# Varying a minibinder against a Leptospirillum protein

The target was the gamma-butyrobetaine hydroxylase-like N-terminal domain-containing protein from Leptospirillum.

Target sequence: MTPMPSSVKPVEGRSVLIEWQDGHSSLYENVYLREHCQCAECVHEWTGEKLISRERIPADIRPVSVSAVGNYALSIRFSDGHGTGVYSYELLRKICPCPLCKA

Starting minibinder: QHYSARDYIAEVIRLRVDMEELVRRYGLRPGSEAFYRVTKDIVSRIANDPEVIRLAEQDGLSRAQARVLARIMLQTELEDYIREYRRRQ

In silico complex, binder last:
Amino acid sequence: MTPMPSSVKPVEGRSVLIEWQDGHSSLYENVYLREHCQCAECVHEWTGEKLISRERIPADIRPVSVSAVGNYALSIRFSDGHGTGVYSYELLRKICPCPLCKA
Amino acid sequence: QHYSARDYIAEVIRLRVDMEELVRRYGLRPGSEAFYRVTKDIVSRIANDPEVIRLAEQDGLSRAQARVLARIMLQTELEDYIREYRRRQ
């Protein structure tokens, strides 16, 4: 079953809050989202090497646009000009940083 | 409510990718060079499928984003398959 957000909103210029339809909430720091981008510029298609690291991400990075793709993903363009990020709701739920999801 | 690029890609993976044959033929392990080479070829065929292109456009995905979606879906499912296969061996 595909997780479904009920809301997606920025928080204090540093994070994105997703409320899920099942009642769960996920708070993602902007740097964390950027670091988990799966596009071909961030993950090498031939080797799987992670090409992005936290040290290379501006501390003040922020989404400049967030849009829904169908009923299964978010497309996020970041302030560093990176606009190829697609984050499935399954991926977002899998990487939720909250203590319950990390436990 | 709509039949999506994700739905179609999932169906293509389920019906047209023989994961047992891939593991047997290439000795795939998660994270290996062969794993990425084999999945890249399959992803390219999926991403160039006219129906994927059409549905991705309808969904608001760029062609690059649709390719990334297909890669994530295929690699995740194949990794899960390989781990289960090895657990049974």

Every structure and binding outcome described here was predicted by computer rather than measured.

## Step 1: p.Glu33Asp, p.Asp59Glu and p.Leu61Phe

These mutations made a far poorer predicted binder than the starting design, which remained the current lead. Originally, binder Asp59 hydrogen-bonded to target Tyr72, binder Leu61 lay against target Val69 and Tyr72, and binder Glu33 only grazed target Trp46. The variant could not be placed reliably. Larger side chains may have crowded the Tyr72 patch, but no single mutation could be blamed.

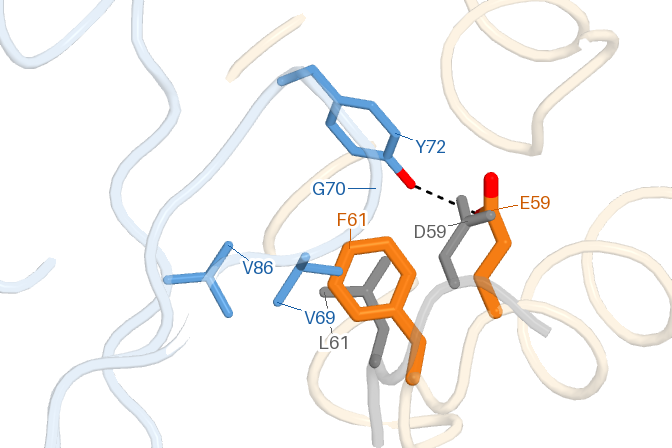
Binder p.Leu61Phe and p.Asp59Glu near target Val69, Gly70 and Tyr72, with old side chains gray, new ones orange and target residues blue. These views use one predicted model apiece and draw its polar contacts as dashes; a bond that most other predictions lack is treated as absent in the text.

## Step 2: p.Gln65Leu

On its own, p.Gln65Leu was predicted to diminish binding sharply. Gln65, in binder helix 5, had hydrogen-bonded to target Ser75 and rested against target Val86. Leucine's side chain cannot form that bond, which may explain why no dependable complex emerged.

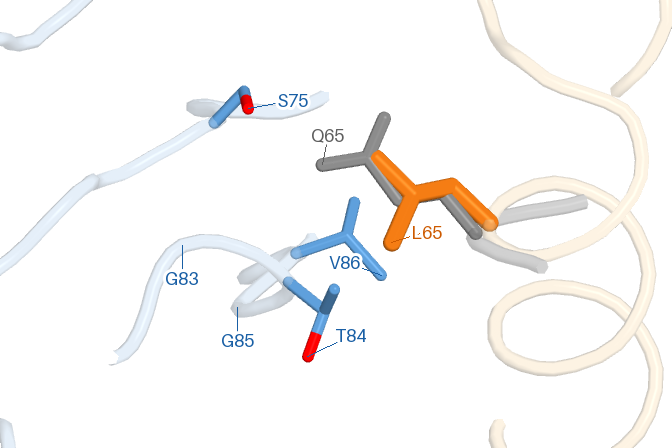
Binder p.Gln65Leu beside target Ser75, Gly85 and Val86.

## Step 3: p.Met19Phe, p.Tyr36Arg and p.Leu61Ile

The result was a much poorer predicted binder, with no trustworthy placement. Tyr36 in binder helix 3 had covered the target loop of Trp46, Thr47 and Gly48, while Met19 in binder helix 2 had no lasting target contact. Losing the ring, reshaping binder Leu61 or disturbing the fold could each have contributed.

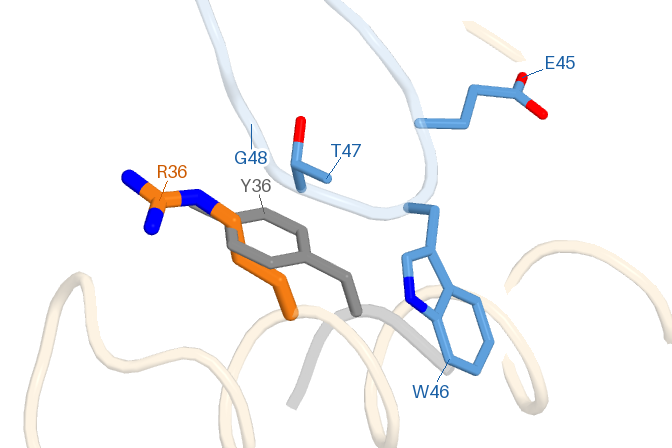
Binder p.Tyr36Arg at the target loop from Glu45 to Gly48.

## Step 4: p.Tyr36Asn, p.Lys40Ile and p.Arg71Ile

Predicted binding was essentially unchanged, and the mutations were not kept. Binder Asn36 hydrogen-bonded to the backbone of target Gly48, and binder Ile40 met target Trp46 and Gly48, where lysine had met Glu45 and Trp46. Binder Ile71 touched target Gln38 but lacked arginine's hydrogen bond to its backbone.

Elsewhere, binder Arg67 traded its salt bridge with target Glu45 for a bond to that residue's backbone, and binder Ile72 reached target Leu91. Gains and losses apparently balanced.

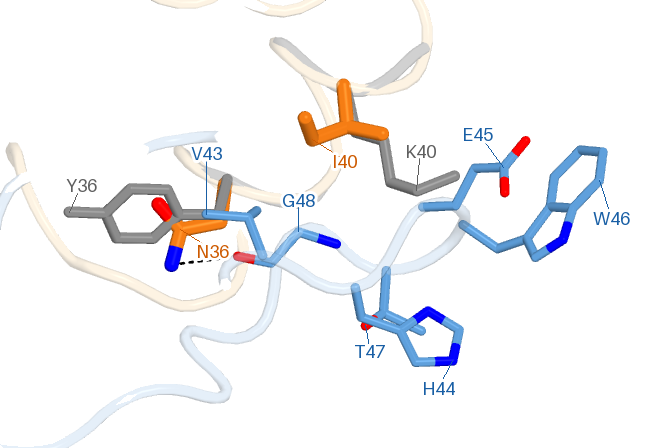
Binder p.Lys40Ile and p.Tyr36Asn near target Glu45, Trp46 and Gly48, with the old binder laid onto the new pose.

## Step 5: p.Arg6Asn, p.Leu61Met and p.Arg67Asn

Together, these were predicted to diminish binding. Binder Met61 preserved leucine's contacts with target Val69 and Tyr72, but the asparagines gave up the salt bridges from binder Arg6 to target Glu90 and from binder Arg67 to target Glu45. Those losses plausibly outweighed a new bridge between binder Lys40 and target Glu45.

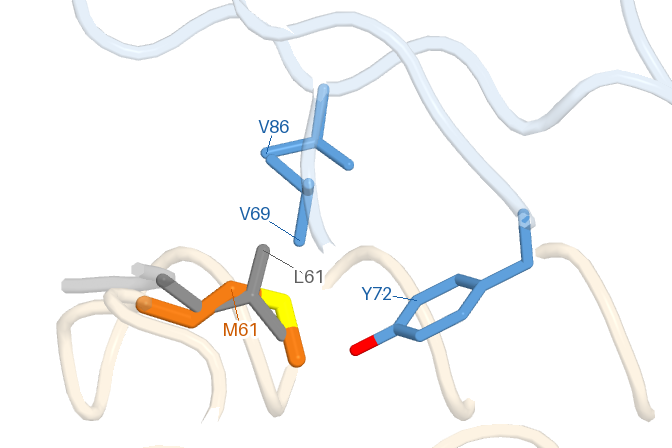
Binder p.Leu61Met with target Val69, Tyr72 and Val86.

## Step 6: p.Tyr36His, p.Val68Met and p.Arg71His

This variant was a far poorer predicted binder, and its position on the target was uncertain. Val68 in binder helix 5 had nestled against target Gln38, Cys39 and Val86. Methionine may have been too long there, though the histidines also replaced binder residues that engaged the target's loops.

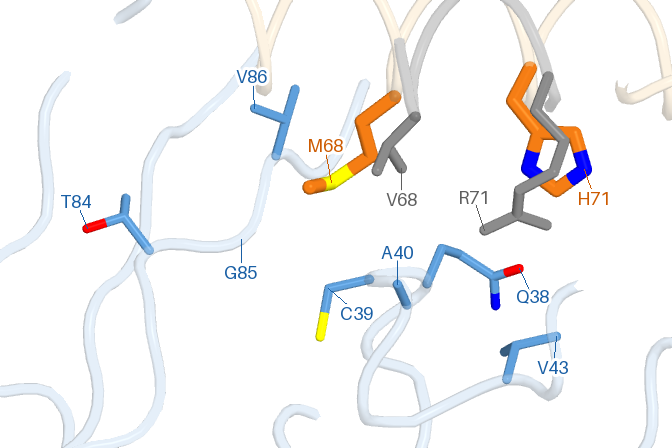
Binder p.Val68Met and p.Arg71His near target Gln38, Cys39, Val43 and Val86.

## Step 7: p.Ala5Gly, p.Asp59Ser and p.Arg71Gln

The combination was predicted to diminish binding severely, leaving no credible complex. Serine and glutamine are shorter than the binder residues that had hydrogen-bonded to target Tyr72 and Gln38, so they may have fallen short. Binder Ala5 hardly touched the target, but glycine could have loosened helix 1.

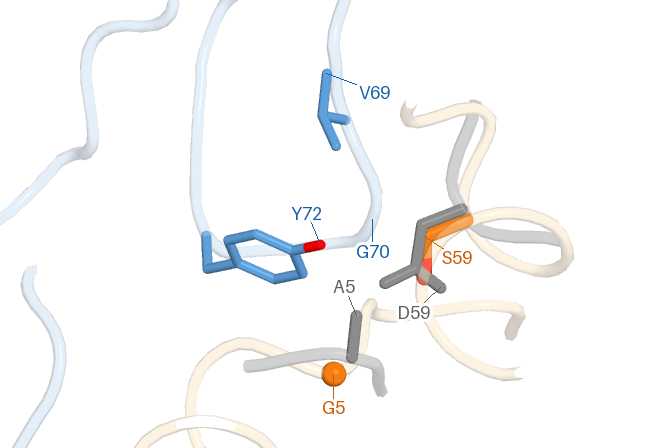
Binder p.Asp59Ser and p.Ala5Gly near target Val69, Gly70 and Tyr72, with the variant laid onto the earlier pose.

## Step 8: p.Arg67Leu, p.Val68Ala and p.Leu69Pro

A much poorer predicted binder came from these adjacent mutations in helix 5. They removed the charge that paired with target Glu45, trimmed the side chain facing target Cys39, and put proline where leucine had met target Tyr72. Proline tends to break helices and was a natural suspect, but no reliable structure was available to check.

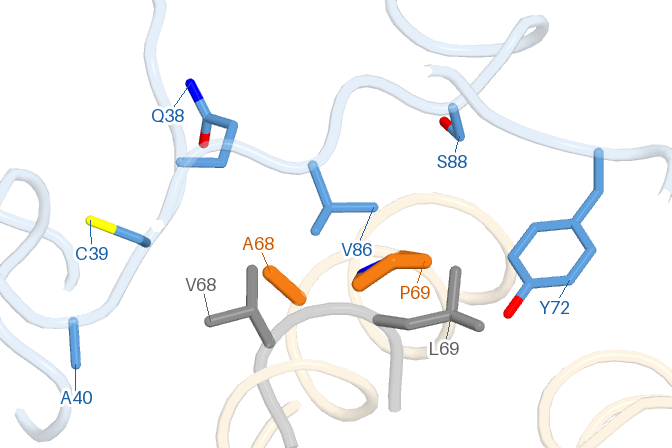
Binder p.Val68Ala and p.Leu69Pro with target Gln38, Cys39, Tyr72 and Val86.

## Step 9: p.Glu33Arg

Reversing this charge in binder helix 3 left predicted binding about the same, so the starting design stayed the current lead. Glutamate had only brushed target Trp46, and arginine found no steady partner. The position seemed too peripheral for its charge to matter.

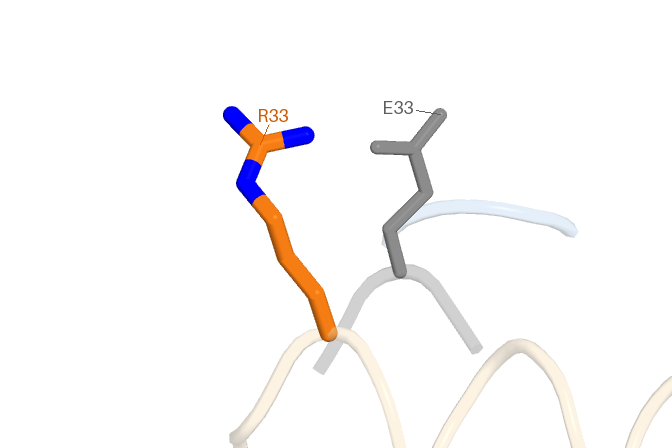
Binder p.Glu33Arg, with no target residue close enough to draw.

## Step 10: p.Ser4Thr, p.Arg6Tyr and p.Leu69Val

These mutations were predicted to boost binding, and the variant became the current lead. All three binder positions stayed against target Tyr72. Binder Tyr6 replaced the salt bridge to target Glu90 with a hydrogen bond, binder Val69 added contact with target Val86, and binder Thr76 gained a hydrogen bond to target Lys94. A ring beside target Tyr72 may have improved packing, but the credit belonged to the set.

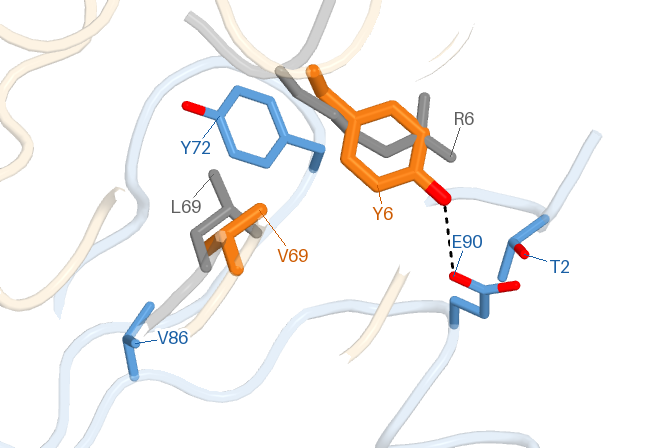
Binder p.Arg6Tyr and p.Leu69Val near target Tyr72, Val86 and Glu90.

## Step 11: p.Asp59Asn, p.Leu61Phe and p.Glu79Arg

Compared with the current lead, this was a far poorer predicted binder, lacking a convincing placement. Binder Asp59 had hydrogen-bonded to target Tyr72 and, backbone to backbone, to target Gly70. Binder Glu79 had formed a salt bridge with target Lys94, which arginine would be expected to repel. The bulky ring at binder position 61 was another possible cause.

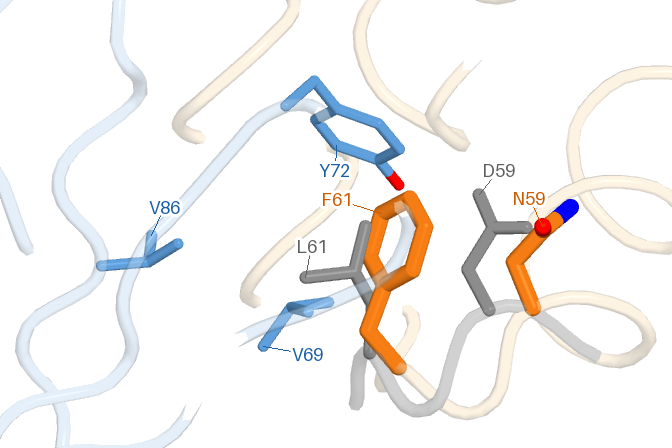
Binder p.Asp59Asn and p.Leu61Phe by target Val69, Tyr72 and Val86, with the variant overlaid on the earlier pose.

## Step 12: p.Leu61His

This single mutation in a binder loop was predicted to diminish binding greatly. Leucine had supplied a flexible, nonpolar surface for target Val69 and Tyr72, whereas the histidine variant had no well-defined position on the target. A flat, polar ring probably suited that hydrophobic patch badly.

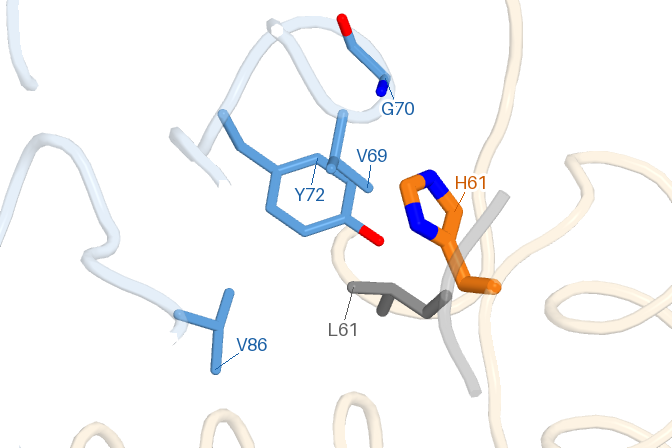
Binder p.Leu61His near target Val69 and Tyr72, with the variant superimposed on the earlier pose.

## Step 13: p.Lys40Tyr

Tyrosine at this helix 3 position made a better predicted binder and was carried forward. In the preceding lead, lysine had leaned only on target Trp46, but tyrosine lay against both Glu45 and Trp46. Binder Arg71 also gained a salt bridge with target Glu45. The broad ring likely covered this target loop better than a slender chain did.

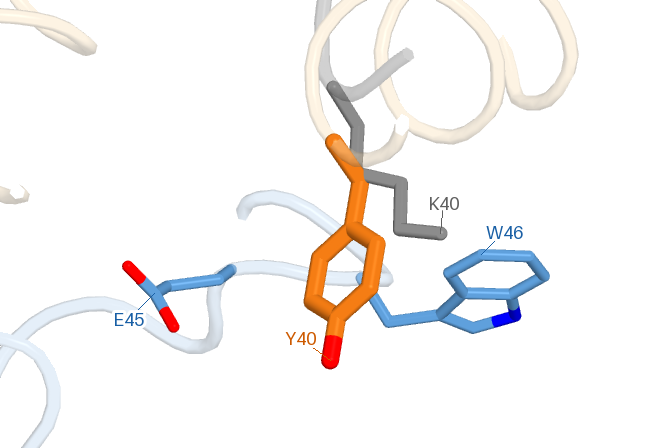
Binder p.Lys40Tyr beside target Glu45 and Trp46.

## Step 14: p.Tyr6Ile, p.Tyr36Arg and p.Leu61Phe

These changes were predicted to diminish binding steeply, and the complex could not be modelled with confidence. They removed the binder hydroxyl available to target Glu90, replaced the ring over target Thr47 and Gly48, and enlarged the residue facing target Val69. Both p.Tyr36Arg and p.Leu61Phe had appeared in much poorer variants before, though never alone.

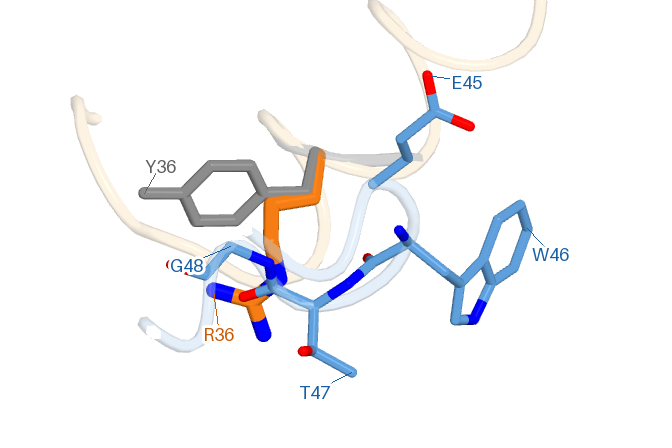
Binder p.Tyr36Arg near target Trp46, Thr47 and Gly48, with the variant laid onto the earlier pose.

## Step 15: p.Tyr6His, p.Val69Leu and p.Thr76Ser

A better predicted binder resulted, and it took over as the current lead. Binder His6 kept tyrosine's contact with target Tyr72 and its hydrogen bond to target Glu90. The restored binder Leu69 touched target Tyr72, where valine had most recently touched Val86.

Farther along helix 5, binder Ser76 hydrogen-bonded to target Lys94, which threonine had only skimmed in the preceding lead, and binder Asp80 gained a salt bridge to the same lysine. This polar pairing may have outweighed the loss of binder Asp59's backbone bond to target Gly70, although no mutation was tested separately.

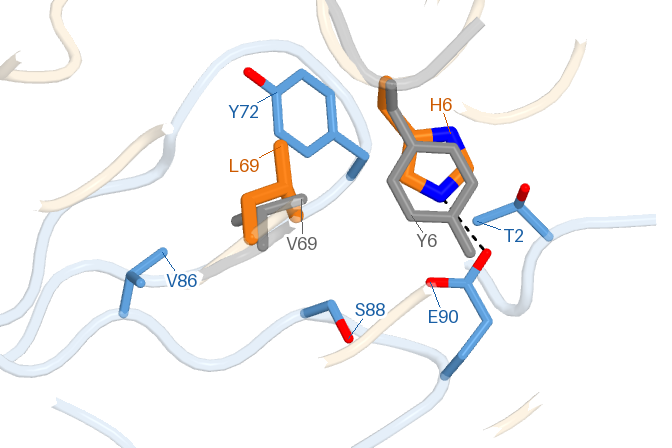
Binder p.Tyr6His and p.Val69Leu with target Tyr72, Val86 and Glu90.

## Step 16: p.Tyr40Gln

Swapping the ring for an amide was predicted to diminish binding. Binder Gln40 still reached target Glu45 and Trp46, so its partners alone did not explain the drop. Binder Arg67 lost its packing against target Glu45, while binder Leu61 picked up target Val86. Glutamine perhaps offered the tryptophan a less complementary surface.

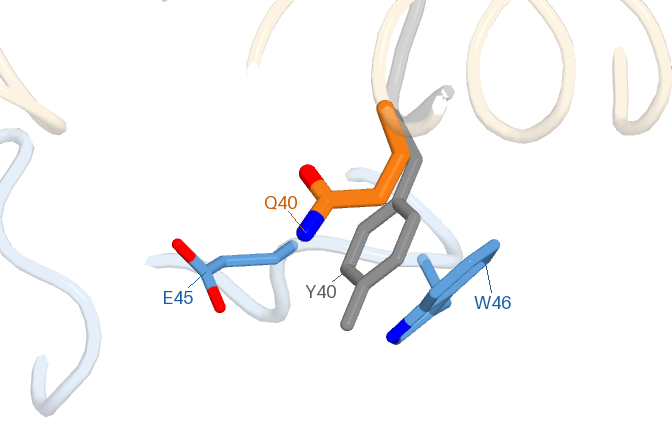
Binder p.Tyr40Gln next to target Glu45 and Trp46.

## Step 17: p.Arg37Leu, p.Tyr40Asn and p.Arg67Lys

This trio gave a far poorer predicted binder. Yet binder Leu37 still met target Trp46, binder Asn40 still met target Glu45 and Trp46, and binder Lys67 kept the salt bridge to Glu45, losing only arginine's packing against it. Smaller side chains may have covered the loop less fully, but the contacts did not account for so large a fall.

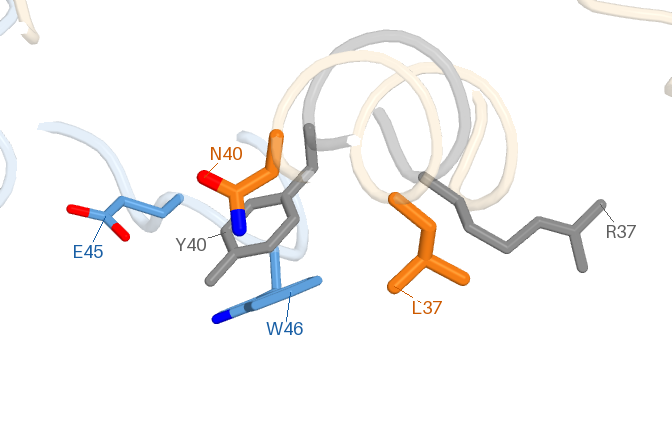
Binder p.Tyr40Asn and p.Arg37Leu with target Glu45 and Trp46.

## Step 18: p.Ala5Glu, p.Arg71Met and p.Ser76Pro

Binding was predicted to diminish drastically, and no reliable arrangement emerged. Methionine could not reproduce binder Arg71's hydrogen bond to the backbone of target Gln38. Proline removed the hydroxyl facing target Lys94 and may have bent helix 5, while glutamate added a charge at the edge of the interface.

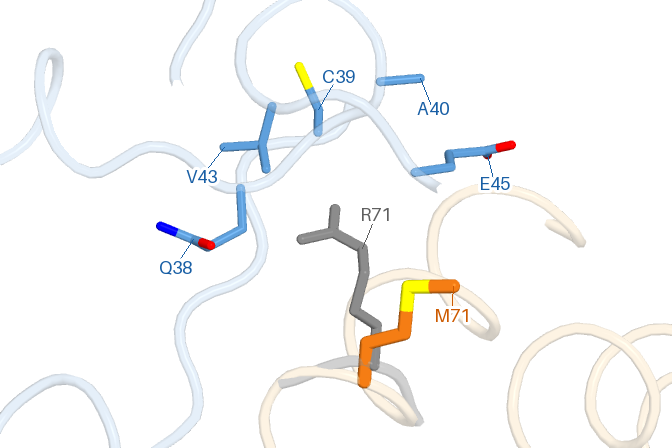
Binder p.Arg71Met near target Gln38, Val43 and Glu45.

## Step 19: p.Arg67Val

The valine variant was a poorer predicted binder, so the current lead stood. Binder Arg67 had lain along target Glu45 and formed a salt bridge with it, whereas valine scarcely reached it. Binder Leu61 also lost contact with target Tyr72, and binder Arg71 with target Val43. Both length and charge probably mattered here.

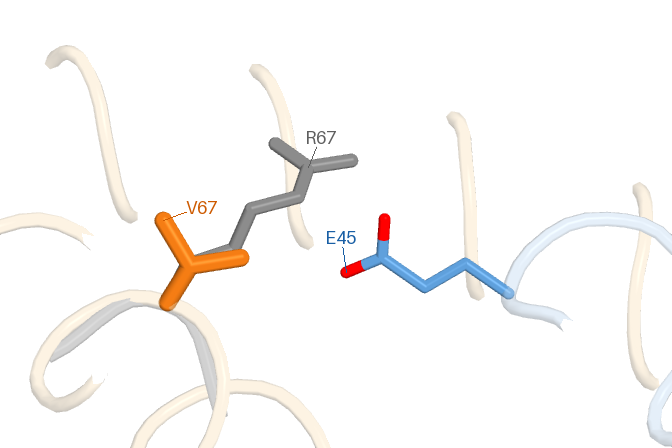
Binder p.Arg67Val opposite target Glu45.

## What the predictions favored

The best design came from step 15 and was a far better predicted binder than the start, with a confidently modelled interface. It carried p.Ser4Thr, p.Arg6His, p.Lys40Tyr and p.Thr76Ser.

Final sequence: QHYTAHDYIAEVIRLRVDMEELVRRYGLRPGSEAFYRVTYDIVSRIANDPEVIRLAEQDGLSRAQARVLARIMLQSELEDYIREYRRRQ

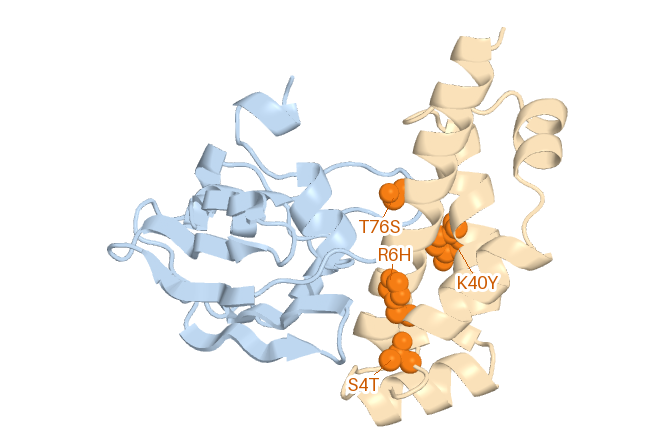
The whole final complex, with the target pale blue, the binder pale orange and side chains that differ from the start as orange spheres.

On the target's strands, the predictions favored surrounding Tyr72 with binder Thr4, His6, Asp59, Leu61 and Leu69. The clearest evidence supported nonpolar leucine at binder position 61 and, nearby, hydrogen-bonding glutamine at position 65 facing target Ser75. At binder position 6, the improved designs had a ring able to hydrogen-bond to target Glu90, though it always arrived with other mutations.

At the target loop from Glu45 to Gly48, they favored aromatic tyrosine at binder position 40 and long, positive arginine at 67, supported by binder Tyr36 and Arg37. Binder Val68, Arg71 and Ile72 gathered around target Gln38, while a small hydroxyl-bearing residue at binder position 76 and an acid at 80 engaged target Lys94.

The predictions argued most directly against histidine at binder position 61, leucine at 65, glutamine at 40 and valine at 67. Phenylalanine at 61, arginine at 36 and proline in helix 5 also looked worth avoiding, although that evidence came only from combined mutations.